The nanobody covered a surface of loops on its target, a pentapeptide repeat-containing protein from Hyphomicrobiales, where hydrophobic side chains lay among charged ones and exposed backbone.

Target sequence: MTQAARGETRREFRIDLSGTFIRRTDLSNADLEGADLRGADCAFVNFRGANLRDAMLDGTNLKGADLTGVRNLTRAQIARAIIDDQTILPSALAE

Starting nanobody sequence: DVQLVESGGGSVQAGGSLRLSCAASGRISDFKTMAWFRQAPGKEREFVVAIKISDDSTSYADSVKGRFTISVDNAKDTVYLQMNSLKPEDTAVYYCAAFRPPPYRPEENQYWGLGTQVTVSS

The binder's CDR1 met target Asp16 and Ser18, its CDR2 lay along Phe13 to Ile15, and its CDR3 reached Leu17, Thr20 and Phe21. Its framework covered much of the stretch from Arg24 to Asp31. Numbering is sequential along each chain. All structures and binding effects were computed, and none was tested experimentally.

Each mutant was compared with the baseline, the best design up to that point. Substitutions always refer to the binder.

## Mutant 1: positions 59 and 99

Versus the baseline, p.Ser59Trp with p.Phe99Asp was predicted to bind far worse. Ser59 in CDR2 had touched target Ile15 and hydrogen-bonded to the Asp31 backbone, while Phe99 in CDR3 had rested on Leu17 and Thr20. No reliable complex emerged. Either bulk at 59 or charge against a hydrophobic patch could have been responsible.

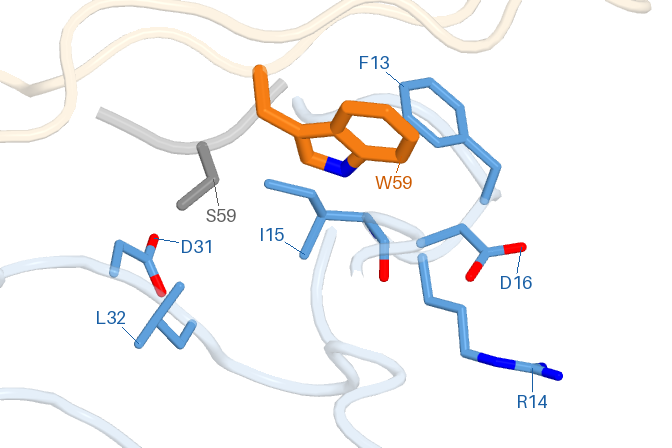
p.Ser59Trp near target Ile15 and Asp31, with the old side chain gray, the new one orange and target residues blue. Dashes in these pictures mark polar contacts in a single prediction; some don't hold up in repeat predictions, and the text doesn't count them.

## Mutant 2: positions 32 and 52

Given p.Lys32Arg and p.Lys52Tyr, the model expected greatly diminished binding. In CDR1, Arg32 kept lysine's salt bridge to target Asp16 and hydrogen bond to Ser18, but lost the bond to the Ser18 backbone. In CDR2, Tyr52 lay against Asp16, whereas lysine had lain against Phe13. Their separate effects were unresolved.

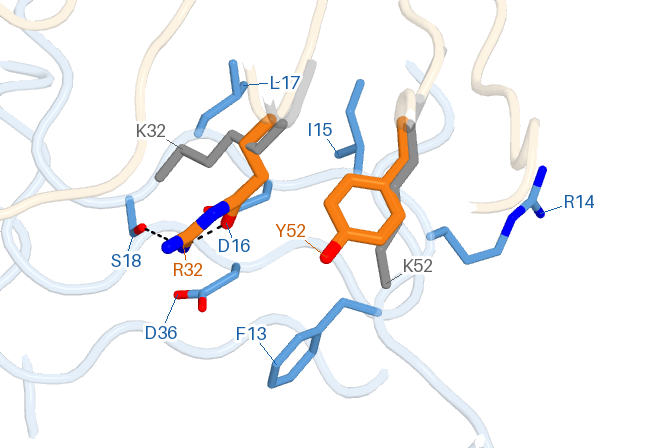
p.Lys32Arg and p.Lys52Tyr near target Phe13, Asp16 and Ser18.

## Mutant 3: positions 33 and 59

Applied to the baseline, p.Thr33Val with p.Ser59Tyr strongly disfavored predicted binding. The binder could not be placed with confidence. Valine lacked the hydroxyl with which CDR1 Thr33 had presumably bonded to the target's Asp16 backbone, and tyrosine may have crowded Ile15.

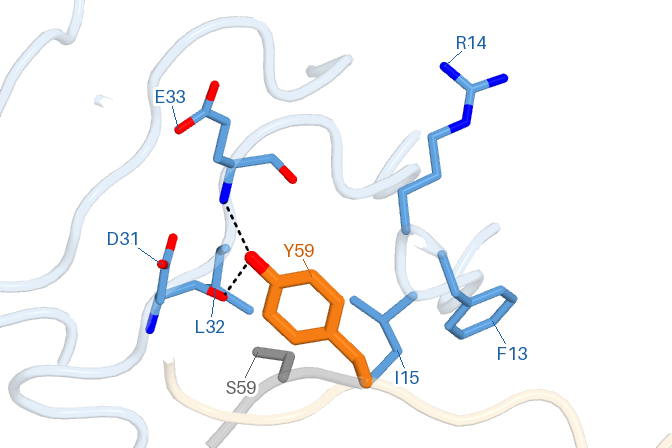
p.Ser59Tyr near target Ile15 and Asp31.

## Mutant 4: positions 33 and 55

With p.Thr33Arg and p.Asp55Tyr, the binder fell far below the baseline in predicted binding. Its placement was again uncertain. Asp55 in CDR2 had had no steady partner, so suspicion fell, without proof, on fitting a long arginine where threonine had met the target's Asp16 backbone.

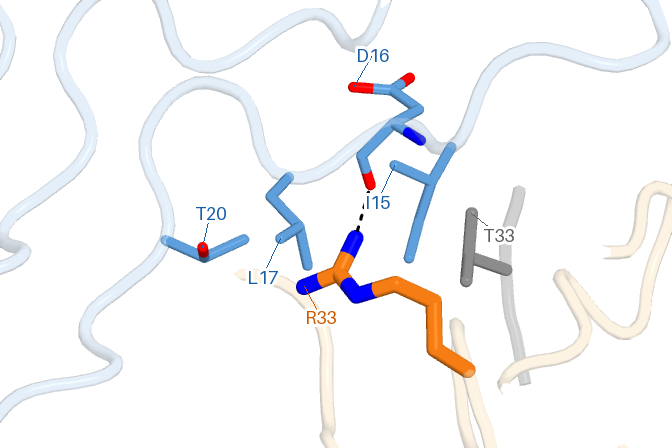
p.Thr33Arg near target Ile15, Asp16 and Leu17.

## Mutant 5: position 52

The predicted effect of p.Lys52Asp was a large reduction in binding. Lysine had leaned on target Phe13, whereas the short aspartate only grazed Arg14. Binder Lys32 also lost its salt bridge to Asp16 and its hydrogen bonds to Ser18. New contacts from binder Pro102 to Ser18 and Gln110 to Thr20 apparently did not compensate.

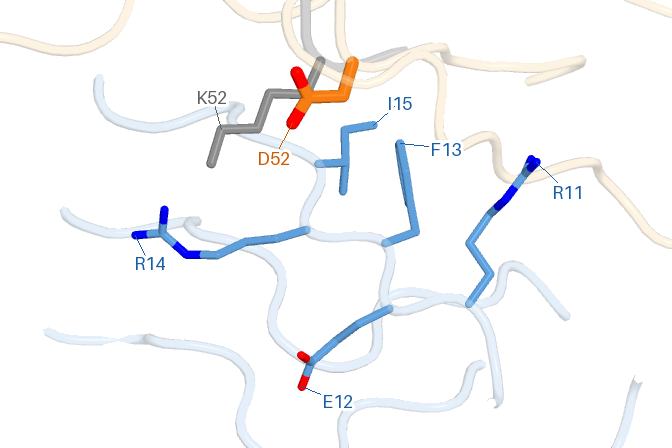
p.Lys52Asp near target Phe13 and Arg14.

## Mutant 6: positions 32, 51 and 59

Swapping in p.Lys32Arg, p.Ile51Val and p.Ser59Asp left a much weaker predicted binder. No dependable arrangement was found. Ile51 in CDR2 had only brushed target Ile15. Aspartate at 59 might have been repelled by target Asp31, but the change at 32 was also suspect.

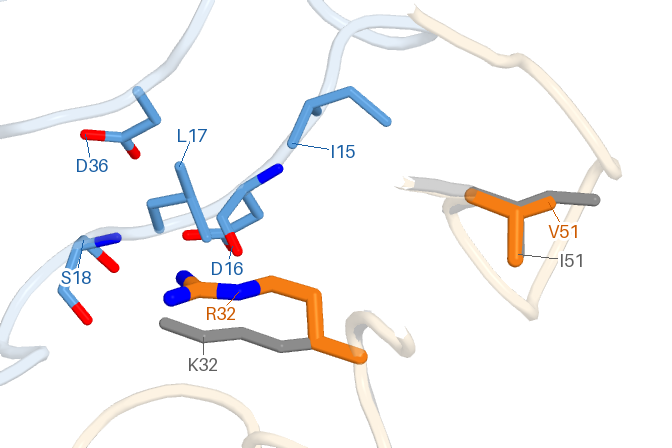
p.Lys32Arg and p.Ile51Val laid onto the earlier design's pose, near target Ile15, Asp16 and Ser18.

## Mutant 7: positions 51, 57 and 99

The mutant carrying p.Ile51Val, p.Ser57Ala and p.Phe99Leu was predicted to bind worse than the baseline. Val51 and Leu99 kept their predecessors' contacts. Ala57 in CDR2 still met target Arg14 but, lacking a hydroxyl, lost the bond to the Phe13 backbone. In the framework, Tyr60 lost its backbone bond to target Asp31, and Asp62 its bonds to Asn29 and Arg71, suggesting that the binder had shifted.

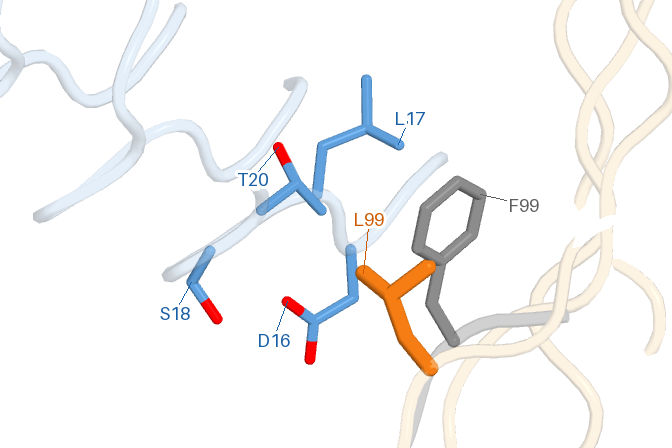
p.Phe99Leu near target Leu17 and Thr20.

## Mutant 8: positions 59, 101 and 102

Given p.Ser59Gly, p.Pro101Arg and p.Pro102Thr, the model expected improved binding. Gly59 gave up serine's hydrogen bond and only skimmed target Ile15 and Asp31. In CDR3, Pro102 had grazed Ser18, but neither new residue held a steady contact. Binder Asp55 moved near the like-charged target Glu12. These contacts did not explain the gain, although removing prolines might have let the loop relax. This mutant became the baseline.

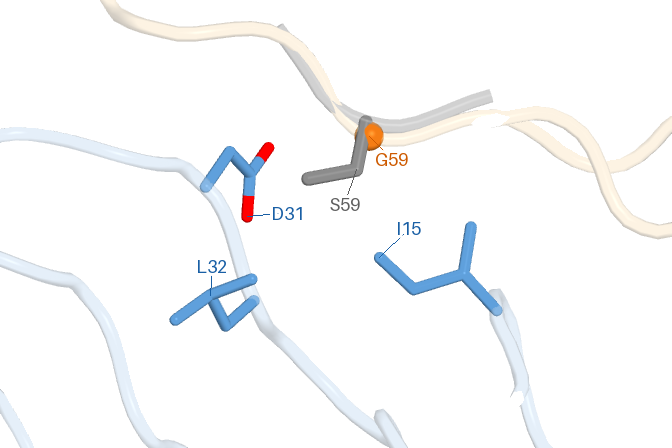
p.Ser59Gly near target Ile15 and Asp31.

## Mutant 9: positions 59 and 105

Applied to the new baseline, p.Gly59Ala with p.Arg105Glu favored predicted binding. Alanine's methyl group restored packing against target Ile15, a plausible benefit, while CDR3 position 105 had no steady partner before or after. Binder Ser57 moved from Arg14 to Phe13, Lys52 lost a bond to the Phe13 backbone, and Asp55 drew away from Glu12. Neither substitution could be credited alone, and both were carried forward.

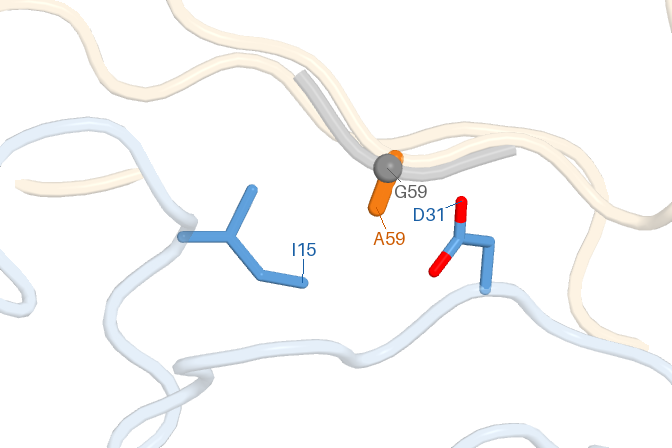
p.Gly59Ala near target Ile15 and Asp31.

## Mutant 10: positions 50 and 57

With p.Ala50Asp and p.Ser57Val, the binder greatly underperformed the baseline in the model. No trustworthy complex formed. Ala50 in CDR2 had sat against target Ile15, where burying a charge would probably be costly, and branched valine may have fitted poorly where serine had met Phe13.

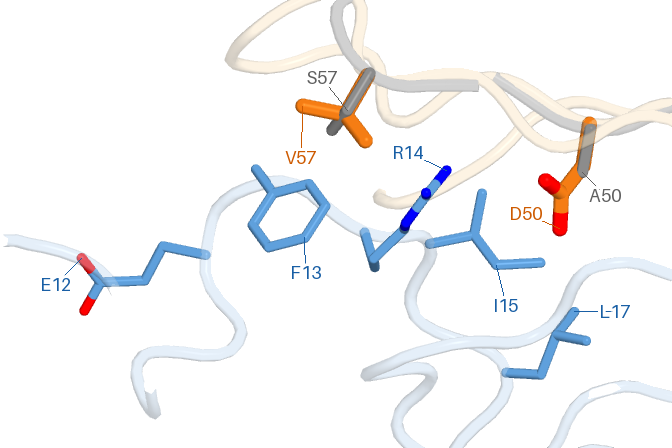
p.Ala50Asp and p.Ser57Val laid onto the earlier design's pose, near target Phe13 and Ile15.

## Mutant 11: positions 50, 57 and 58

The computed effect of p.Ala50Phe, p.Ser57Arg and p.Thr58Trp was a steep reduction in binding. The binder's position was unresolved. Large side chains had replaced small CDR2 residues beside target Phe13 and Ile15, so crowding was a reasonable inference.

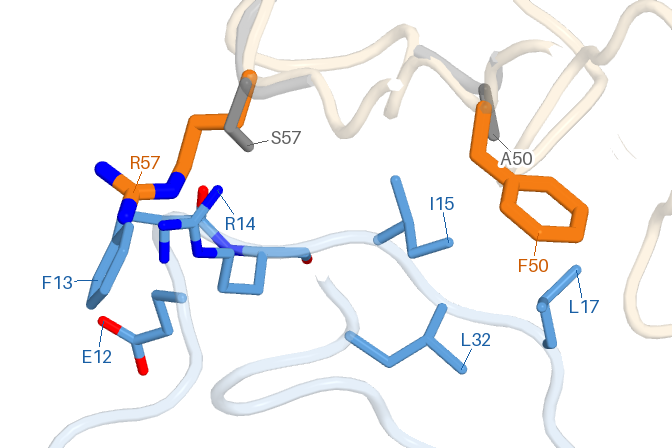
p.Ala50Phe and p.Ser57Arg laid onto the earlier design's pose, near target Phe13, Arg14 and Ile15.

## Mutant 12: position 32

Swapping in p.Lys32Tyr made the binder far weaker in the prediction. Tyrosine still touched target Asp16 and bonded to the Ser18 backbone, but lost the salt bridge and the other Ser18 bond. Binder Arg101 took over those interactions, while Phe99 left Leu17. A nearby positive charge thus seemed a poor replacement for a well-placed lysine.

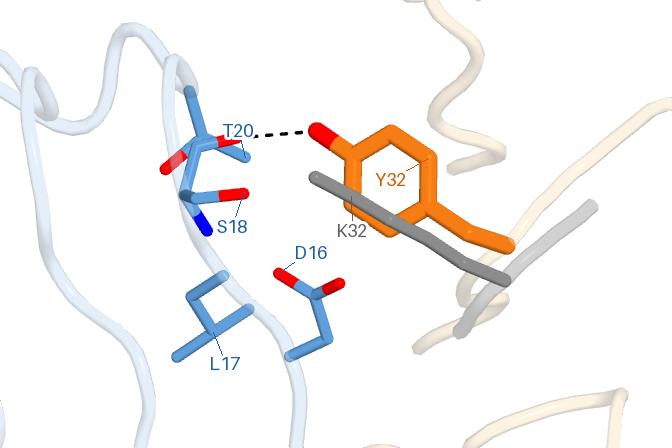
p.Lys32Tyr near target Asp16 and Ser18.

## Mutant 13: position 110

Versus the baseline, p.Gln110Asp was predicted to bind far worse. This CDR3 residue kept its hydrogen bond to the target's Phe21 backbone but no longer packed against that residue. The longer, neutral glutamine probably suited an aromatic neighbor better than a carboxylate did.

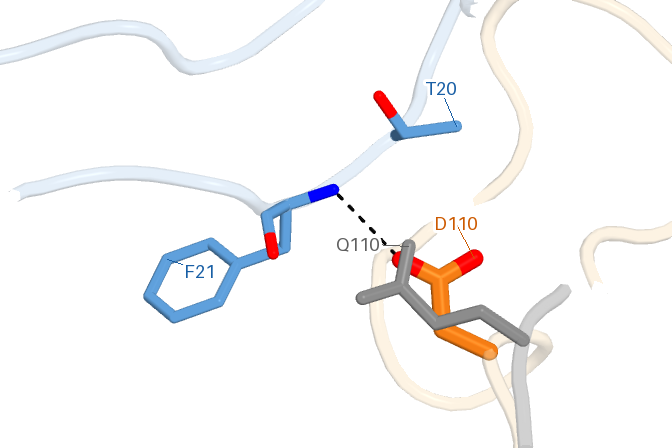
p.Gln110Asp near target Thr20 and Phe21.

## Mutant 14: position 57

Given p.Ser57Asn, the model expected improved binding. Asparagine lay against target Arg14, whereas serine had touched Phe13. Binder Lys52 regained its bond to the Phe13 backbone, although Asp55 again approached Glu12. The compact amide may have seated CDR2 better along the target. This mutant became the baseline.

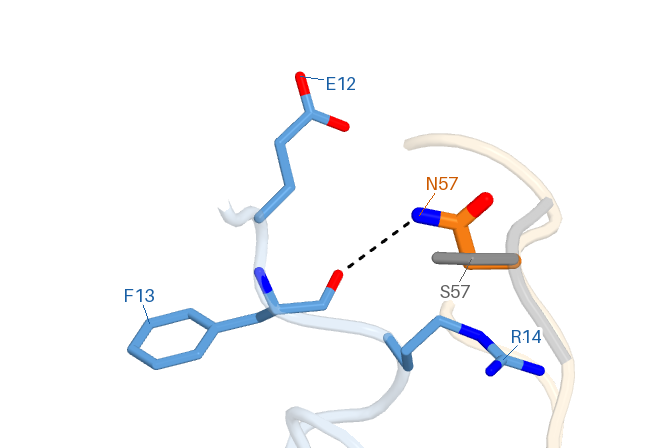
p.Ser57Asn near target Phe13 and Arg14.

## Mutant 15: positions 33, 52 and 58

Together, p.Thr33Asp, p.Lys52Asn and p.Thr58Ile strongly disfavored predicted binding. No convincing complex remained. The original residues had hydrogen-bonded to target Asp16, Phe13 and Arg14, respectively, so the combination may have loosened that whole stretch. Asp33 also risked repulsion from Asp16.

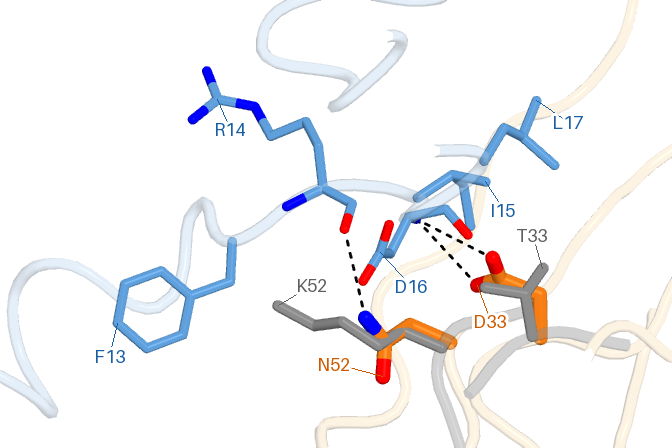
p.Thr33Asp and p.Lys52Asn near target Phe13, Arg14 and Asp16.

## Mutant 16: position 55

With p.Asp55Glu, the binder underperformed the baseline in predicted binding. The longer glutamate left target Glu12 and brushed Phe13, while binder Lys52 lost its bond to the Phe13 backbone. That loss may have outweighed any relief from charge repulsion.

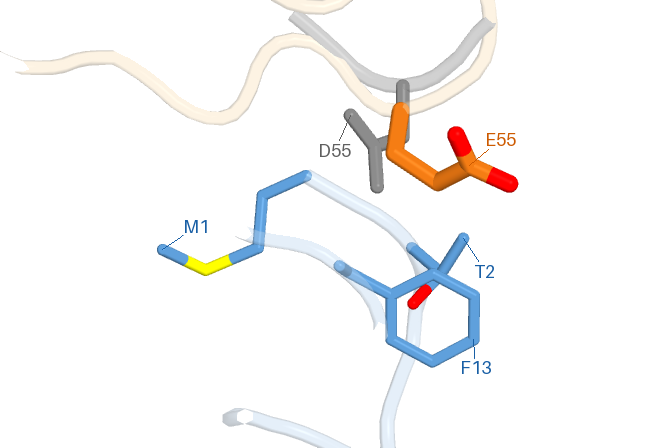
p.Asp55Glu near target Met1, Thr2 and Phe13.

## Mutant 17: position 58

The predicted effect of p.Thr58Ile was a reduction in binding. The backbone of Thr58 had hydrogen-bonded to target Arg14, whereas isoleucine merely grazed Ile15. Because the lost bond came from the main chain, the larger side chain probably acted by displacing it.

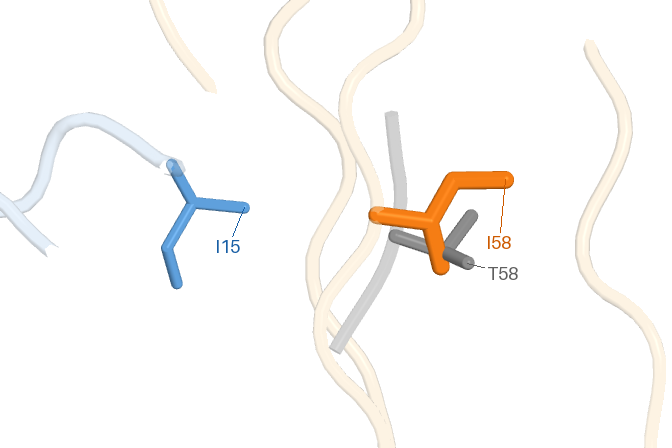
p.Thr58Ile near target Ile15.

## The resulting design

Mutant 14 was the best overall, with a confidently modeled interface and far better predicted binding than the starting nanobody. It carried p.Ser57Asn, p.Ser59Ala, p.Pro101Arg, p.Pro102Thr and p.Arg105Glu.

Final sequence: DVQLVESGGGSVQAGGSLRLSCAASGRISDFKTMAWFRQAPGKEREFVVAIKISDDNTAYADSVKGRFTISVDNAKDTVYLQMNSLKPEDTAVYYCAAFRRTPYEPEENQYWGLGTQVTVSS

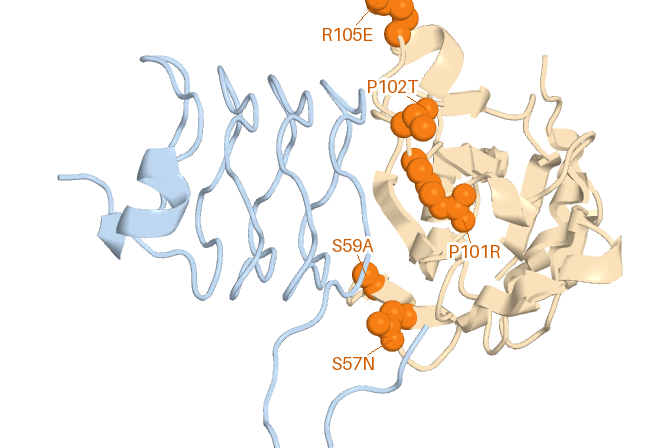
The final complex, with the target pale blue, the binder pale orange and side chains that differ from the start as orange spheres.

## What the target wanted

The predictions favored lysine at binder position 32 for target Asp16 and Ser18, lysine at 52 for Phe13 and Arg14, and glutamine at 110 for Phe21. In CDR2 they also preferred asparagine to serine at 57, threonine to isoleucine at 58, and aspartate to glutamate at 55.

Evidence from combined substitutions was less direct. It favored small residues at binder positions 50 and 59 against target Ile15, threonine at 33 for the Asp16 backbone, and phenylalanine at 99 against Leu17, Thr20 and Ile22. The framework, which was never varied, supplied backbone bonds from Arg45 and Phe47 to target Asp26, from Tyr60 to Asp31 and from Asp62 to Asn29, along with salt bridges from Asp62 to Arg71 and Lys65 to Asp31.

The predictions argued against bulk or negative charge beside target Ile15, replacing the binder's lysines at 32 and 52, and changes that pulled the binder off its hydrogen bonds to the target's backbone.